Side-chain swaps in a minibinder for a plant CXXC motif zinc binding protein

The target is a CXXC motif containing zinc binding protein from flowering plants (Mesangiospermae), or possibly one domain of it: MVKFLLQITAELENLTDLQPQDGCDDPNFSYLFKLKCERCGEVSQRETCVSLNETVPLPVGKGTANLIQKCKFCERDGMIMMHPGRGKPLTQETSEARQFAPLMMFECRGYEPVDYKLVDILL

The starting design is a 70-residue minibinder: NSIIIIEASVEPPDNGKKGTRPLRARLVSSTDKEVIIEIEGVRYRLEKLVPDEPGVRLVALFKFKLKEEQ

In silico complex, binder last:
């Protein structure tokens, strides 16, 4: 499995501690991206939405994932697991250094997240 | 009253495309200590470093990046 860290930066003036409204580990905060299959290279047509609160059981053993999905083209199984606890508010100091703050860790098998979008489309 | 400037954009992936894509952003609320903004339907909060006063600027210009860890 491969780990991907979503990061944010911003140019800030007289503001600090940029974060999701209810915190970096808000279970309802949604992340939207397309998935690239590692085996065949096909990119999904639609964005995939994941959140800490949306889980499915693993097919074998105990535990959960946030997405389990078969590639439409090559039928390889893939999964995404989100790992809370990595997110930090973006401080003005980090912004002034032109550095990024971490938001969320995604651990993926069979897929690579691509084309990340900011928009939460869960209504 | 302070002047609040909020812009958001996303950088394209590294595939030769150019230009940033602007995102719709709006102010949701501004209190003594914080600003809530909405970018394409998603809400973020920021803390204020200075009191609201005429001529004070509050600026946030967002960029996002996804990085593989090994």
């Amino acid at each position: 499995m491969v780990k991907f860290l979503l990061q944010i930066t911003a140019e800030l003036e007289n503001l600090t501690d940029l974060q999701p409204q209810d915190g970096c580990d808000d279970p309802n905060f949604s992340y939207l991206f397309k998935l690239k299959c590692e085996r065949c290279g096909e990119v999904s047509q639609r964005e995939t939405c994941v959140s800490l609160n949306e889980t499915v059981p693993l097919p074998v053993g105990k535990g959960t994932a946030n997405l389990i999905q078969k590639c439409k083209f090559c039928e390889r199984d893939g999964m995404i697991m989100m790992h809370p606890g990595r997110g930090k508010p973006l401080t003005q100091e980090t912004s002034e250094a032109r550095q990024f703050a971490p938001l969320m860790m995604f651990e993926c098998r069979g897929y690579e997240p691509v084309d990340y979008k900011l928009v939460d489309i869960l209504l | 009253n302070s002047i609040i400037i909020i812009e958001a954009s996303v950088e394209p992936p590294d595939n030769g495309k150019k230009g940033t894509r602007p995102l719709r952003a709006r102010l949701v609320s501004s209190t003594d200590k914080e600003v809530i903004i909405e970018i394409e339907g998603v809400r973020y909060r920021l803390e204020k470093l200075v009191p609201d006063e005429p001529g004070v600027r509050l600026v946030a210009l967002f960029k996002f990046k996804l990085k593989e860890e090994q």

The binder meets the target largely through strand pairing. Binder residues 43 to 49 form backbone hydrogen bonds along target N14 to Q21, and binder residues 59 to 69 do the same along target K3 to E13. Around this ladder, the target offers nonpolar side chains such as F4, I8, L15, L18 and F29. Every structure and binding outcome here comes from computation, with nothing measured in a lab. Each mutant is built on and compared with the reference, the best design so far, which at first is the starting design.

The first mutant is L49W. Binder L49 sits in a loop, where it makes a backbone hydrogen bond to target N14 and rests against N14, L15, T16 and Q92. The swap is predicted to be deleterious. Tryptophan keeps the backbone bond but loses target L15, which suggests that its broad, rigid ring fits this spot less well than leucine.

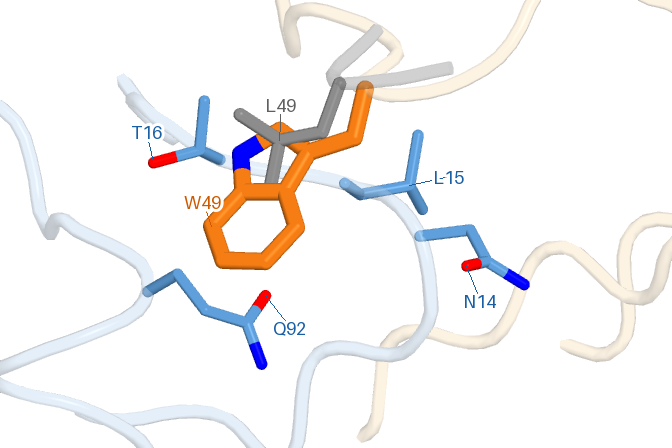
L49W beside target N14, L15, T16 and Q92, with the old side chain gray, the new one orange and the target's residues blue. Only one of the repeated predictions is pictured each time, with dashes for its possible hydrogen bonds; only those that persist from model to model count as bonds in the text.

Next, L23K is paired with A60I. Binder L23 is a loop residue with no stable target contact, while A60, on a pairing strand, only grazes target E11, L12 and L15. Predicted binding is reduced. I60 reaches target I8, A10 and L18, and K23 brushes L118 and D120, but the binder shifts and its R57 loses a salt bridge to target E13 and a hydrogen bond to N14. The added bulk may gain local packing at the expense of the surrounding fit.

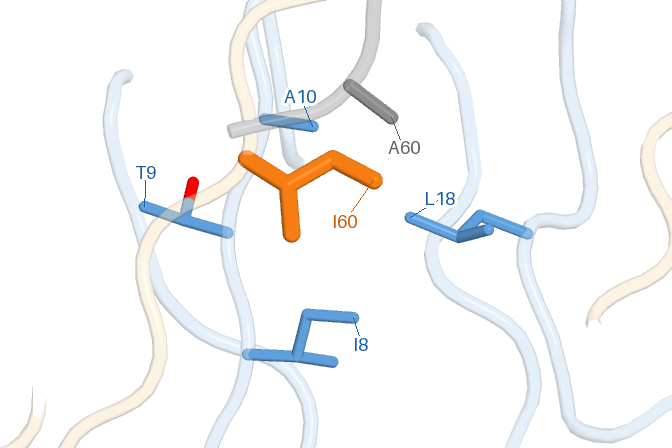
A60I with target I8, T9, A10 and L18, the old binder overlaid on the new pose.

L46Q and L49Q make two binder leucines polar: the strand residue lying against target L15 and L18, and the loop residue beside target N14 to T16 and Q92. The pair is predicted to be neutral, and the reference stays. Both glutamines keep the leucines' contacts, probably because they are long enough to cover the same surface.

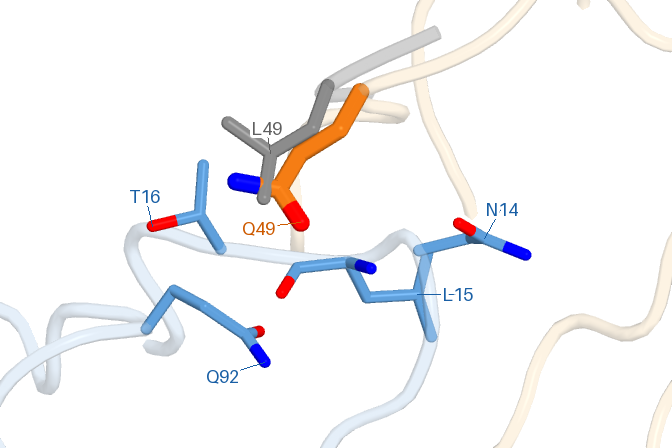
L49Q with target N14, L15, T16 and Q92.

Y44E and E47P fall on the same binder strand. Y44 lies across target L18, Q19, P20 and F29, while E47 pairs with the backbone of target T16 and sits near the like charge of D17. This mutant is expected to reduce affinity sharply. No reliable bound arrangement emerges, so the explanation rests on chemistry. Glutamate puts a charge on a mostly nonpolar patch, and proline lacks the backbone NH used in strand pairing. Either could be responsible.

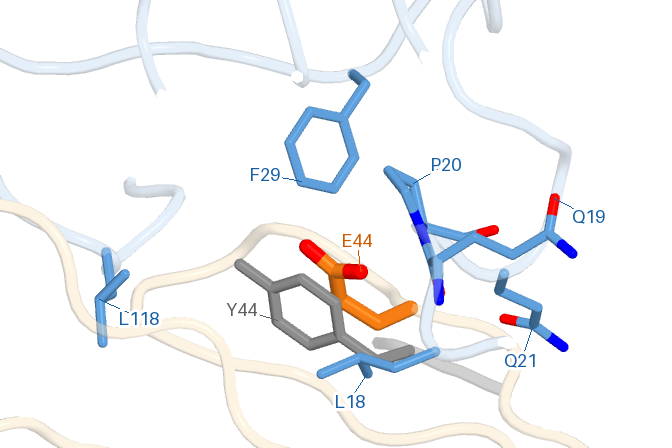
Y44E overlaid on the earlier design's pose, with target L18, Q19, P20, Q21, F29 and L118.

L49N and L58V shorten two binder side chains that both touch target N14 and L15. Together they are expected to hurt. N49 gains a hydrogen bond to target Q92 but no longer covers L15 or T16, and V58 lets go of N14. The new polar bond seems a poor trade for the lost packing.

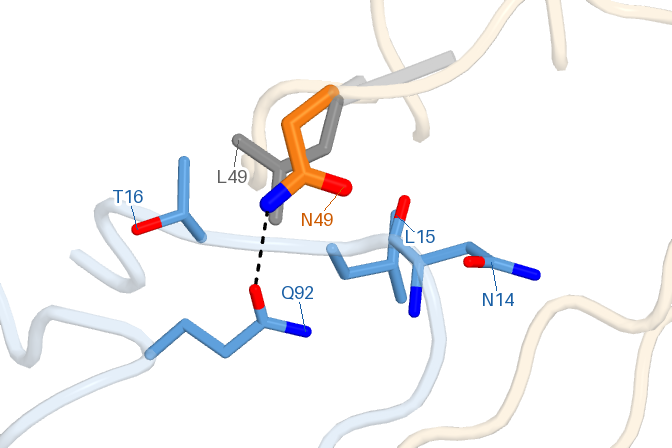
L49N with target N14, L15, T16 and Q92.

V10L and K65F alter binder strand residues that respectively skim target Y116 and lean on F100. Predicted binding is unchanged. L10 still hardly reaches Y116, and F65 keeps both the F100 contact and the backbone bond to target Q7. An aromatic ring apparently adds little to what lysine's carbon chain provides.

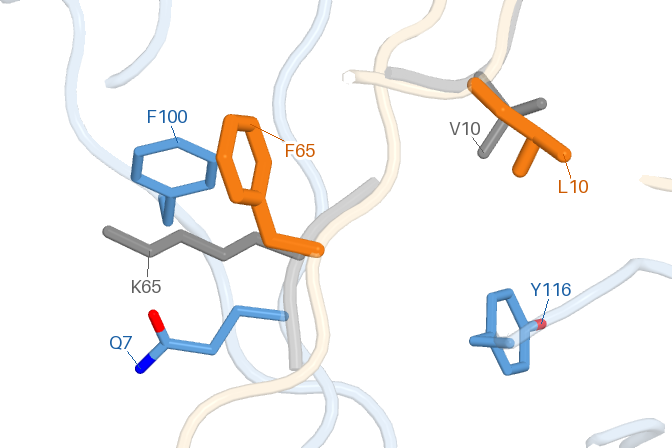
K65F and V10L with target Q7, F100 and Y116.

Y44W enlarges the binder ring over target L18 to P20 and F29, while L66E puts a charge where a strand leucine meets target F4, L6 and P113. The combination is predicted to be neutral. W44 additionally reaches target I8 and L103, whereas E66 gives up L6 and P113 and touches V2 and F4. The pose also shifts, breaking the salt bridge from binder R57 to target E13. Gains and losses may be cancelling.

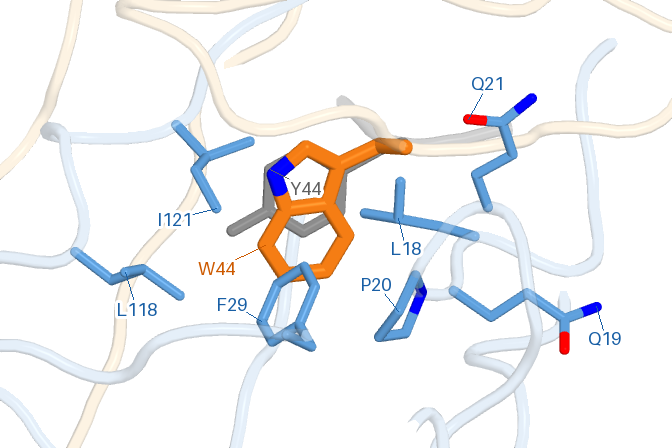
Y44W with target L18, Q19, P20, Q21, F29, L118 and I121.

G41R and V50N are both in binder loops. G41 has no lasting target contact, and V50 rests on target N14. The swaps are expected to reduce affinity. R41 only brushes target I121 and L123, and N50 exchanges packing on N14 for a backbone hydrogen bond. The binder moves, separating its R57 from target E13 and its L58 from N14. Replacing a flexible glycine or a nonpolar valine could each cause that disturbance.

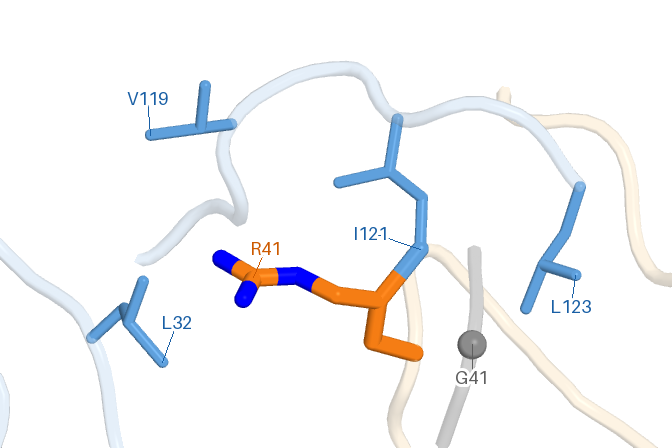
G41R with target L32, V119, I121 and L123.

L49Y and V59Y put rings at the binder loop position beside target L15 and Q92, and at a strand position that pairs with and leans on target E13. Predicted binding is reduced. Y49 keeps leucine's contacts and adds a hydrogen bond to Q92, while Y59 holds the backbone bond but stops packing against E13. That loss may matter, or a ring at 49 may again fit awkwardly in a way the contacts do not reveal.

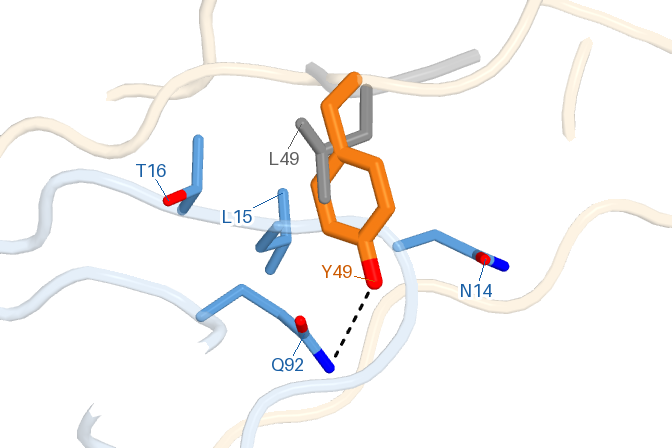
L49Y with target N14, L15, T16 and Q92.

P13D changes a binder loop residue with no regular target partner, and V59I adds a carbon to the valine on target E13. The result is predicted to be neutral. Binder D13 finds no partner either, and I59 preserves valine's contacts, plausibly because both side chains branch next to the backbone, a shape that suits strands.

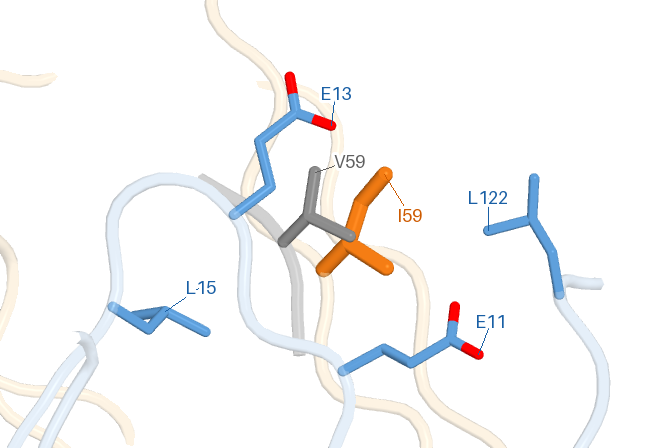
V59I with target E11, E13, L15 and L122.

I36Q acts alone on a binder strand residue that touches target Q21. Predicted binding is unchanged. The glutamine keeps that contact and adds a hydrogen bond to Q21. Such a bond may bring little net gain, since both amides could otherwise bond to water.

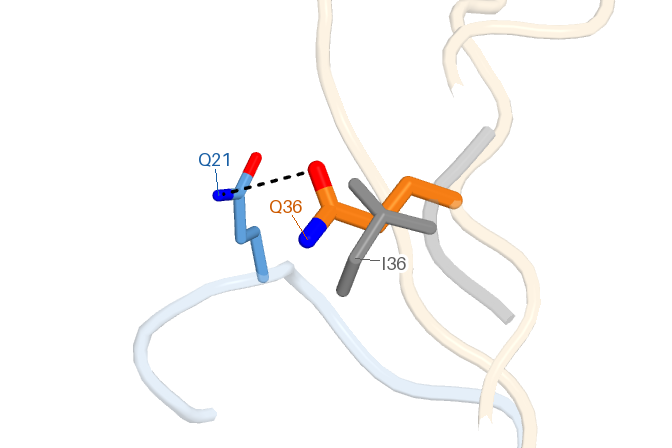
I36Q with target Q21.

V42W enlarges a binder strand residue that rests on target F29. It is expected neither to help nor to hurt. Tryptophan extends to target S30 and L32 and hydrogen bonds to the S30 backbone. The contacts do not explain why this wider reach brings no predicted gain.

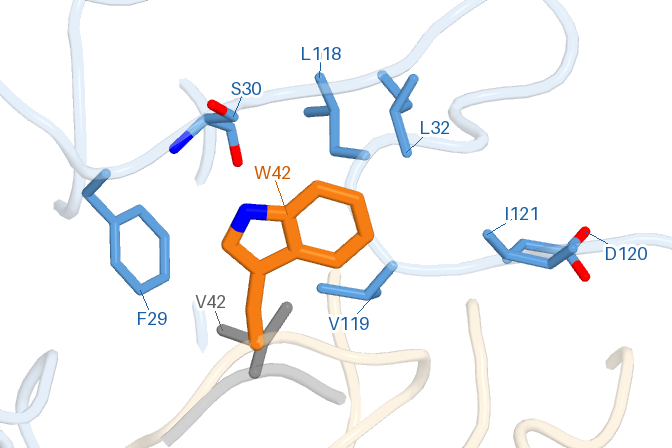
V42W with target F29, S30, L32 and L118 to I121.

V59L and K63E sit on one binder strand, at residues whose backbones pair with target E13 and T9. The mutant is predicted to be deleterious. L59 now pairs with target E11 instead, and E63 loses the T9 bond and touches F100. This looks like a local slip in strand register, which either swap might trigger.

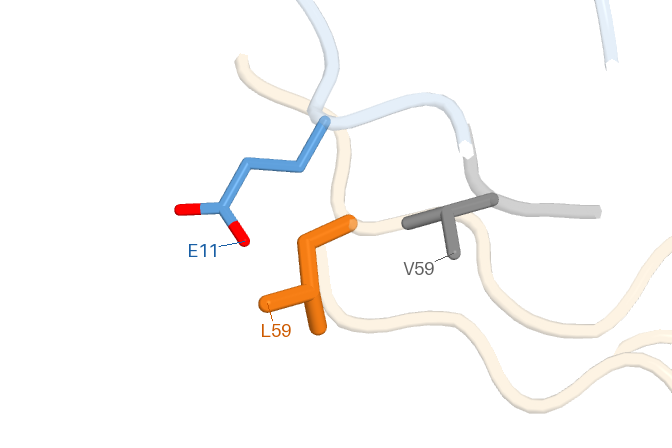
V59L with target E11, the old binder overlaid on the new pose.

V42R and L58F replace the binder valine on target F29 and the strand leucine on target N14 and L15. They are expected to enhance affinity greatly, and both enter the new reference. R42 keeps F29, reaches target S30, L118 and V119, and hydrogen bonds to both the backbone and side chain of S30. F58 keeps leucine's partners, and binder E47 moves its packing from target D17 to T16. Arginine's long stem and polar tip plausibly suit this mixed surface, but phenylalanine may also fill its site better, so the credit cannot be assigned to either alone.

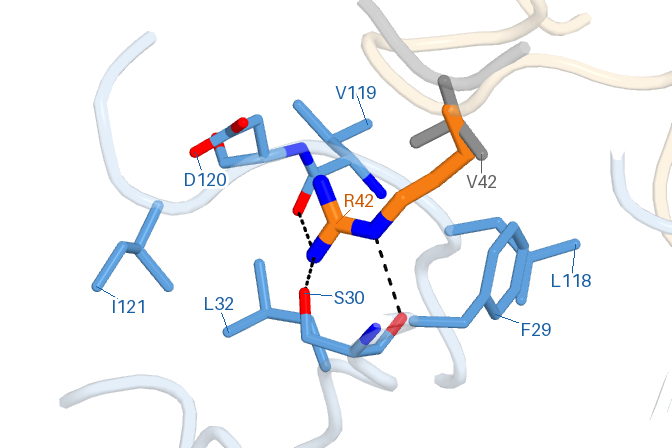
V42R with target F29, S30, L32 and L118 to I121.

On that reference come P13M and R43T. Binder P13 still has no stable target contact, while R43 pairs with the backbone of target Q21 and lies against it. Predicted binding is improved, and both swaps are carried forward. M13 reaches from its loop to target F4 and E112, T43 adds a hydrogen bond to Q21 while keeping the pairing, and binder K63 settles against target T9. New nonpolar contact and threonine's preference for strands could both contribute.

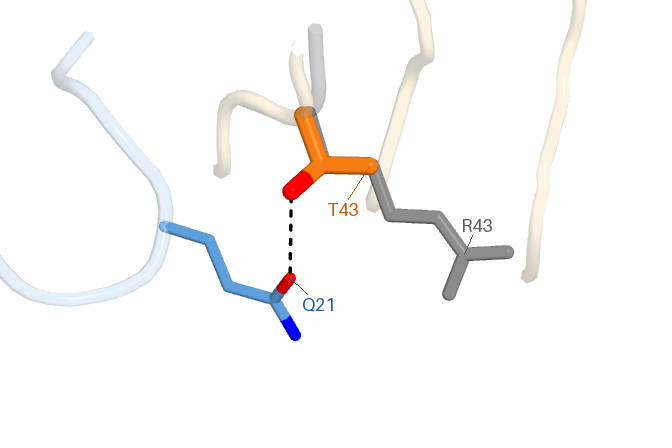
R43T with target Q21.

F62I changes a binder strand residue that, in the current reference, packs against target L18. The swap is predicted to be beneficial and is kept. Although smaller, isoleucine contacts target I8 and A10 as well as L18. Its compact, branched shape probably nests among these aliphatic side chains better than a flat ring does.

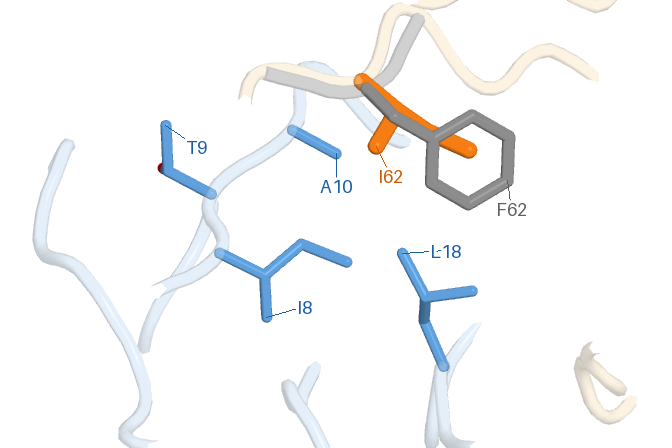
F62I with target I8, T9, A10 and L18.

The best design overall carries P13M, V42R, R43T, L58F and F62I, and its predicted binding is far better than that of the start: NSIIIIEASVEPMDNGKKGTRPLRARLVSSTDKEVIIEIEGRTYRLEKLVPDEPGVRFVALIKFKLKEEQ

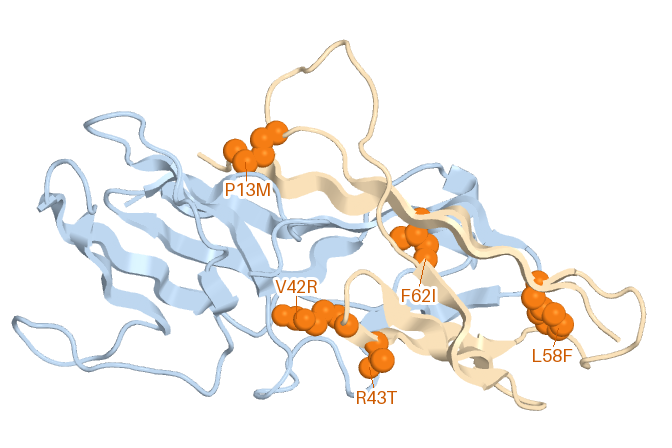
The whole final complex, with the target pale blue, the binder pale orange and side chains that differ from the start as orange spheres.

For this target, the predictions favor a binder that keeps its strands paired in register along target K3 to Q21, with side chains shaped to the surface around them. The clearest preferences, each from a single swap, are isoleucine over phenylalanine at binder position 62, facing target I8, A10 and L18, and leucine over tryptophan at 49, facing target L15. Glutamine also appears tolerated at binder 46 and 49.

Favored as pairs are binder R42 by target F29 and S30 together with F58 on target N14 and L15, and binder T43 on target Q21 together with M13 on target F4. The best models also keep an aromatic residue at binder 44, a small branched one at 59, and the salt bridge from binder R57 to target E13.

The predictions disfavor glutamate at binder 44 combined with proline at 47, large rings at 49, and shortening 49 and 58 together. They also argue for caution with swaps around binder 59 to 63 that move the strand. Extra bulk or an extra hydrogen bond often leaves predicted binding unchanged, and the gains come in mutants that add contact while leaving the backbone pairing in place.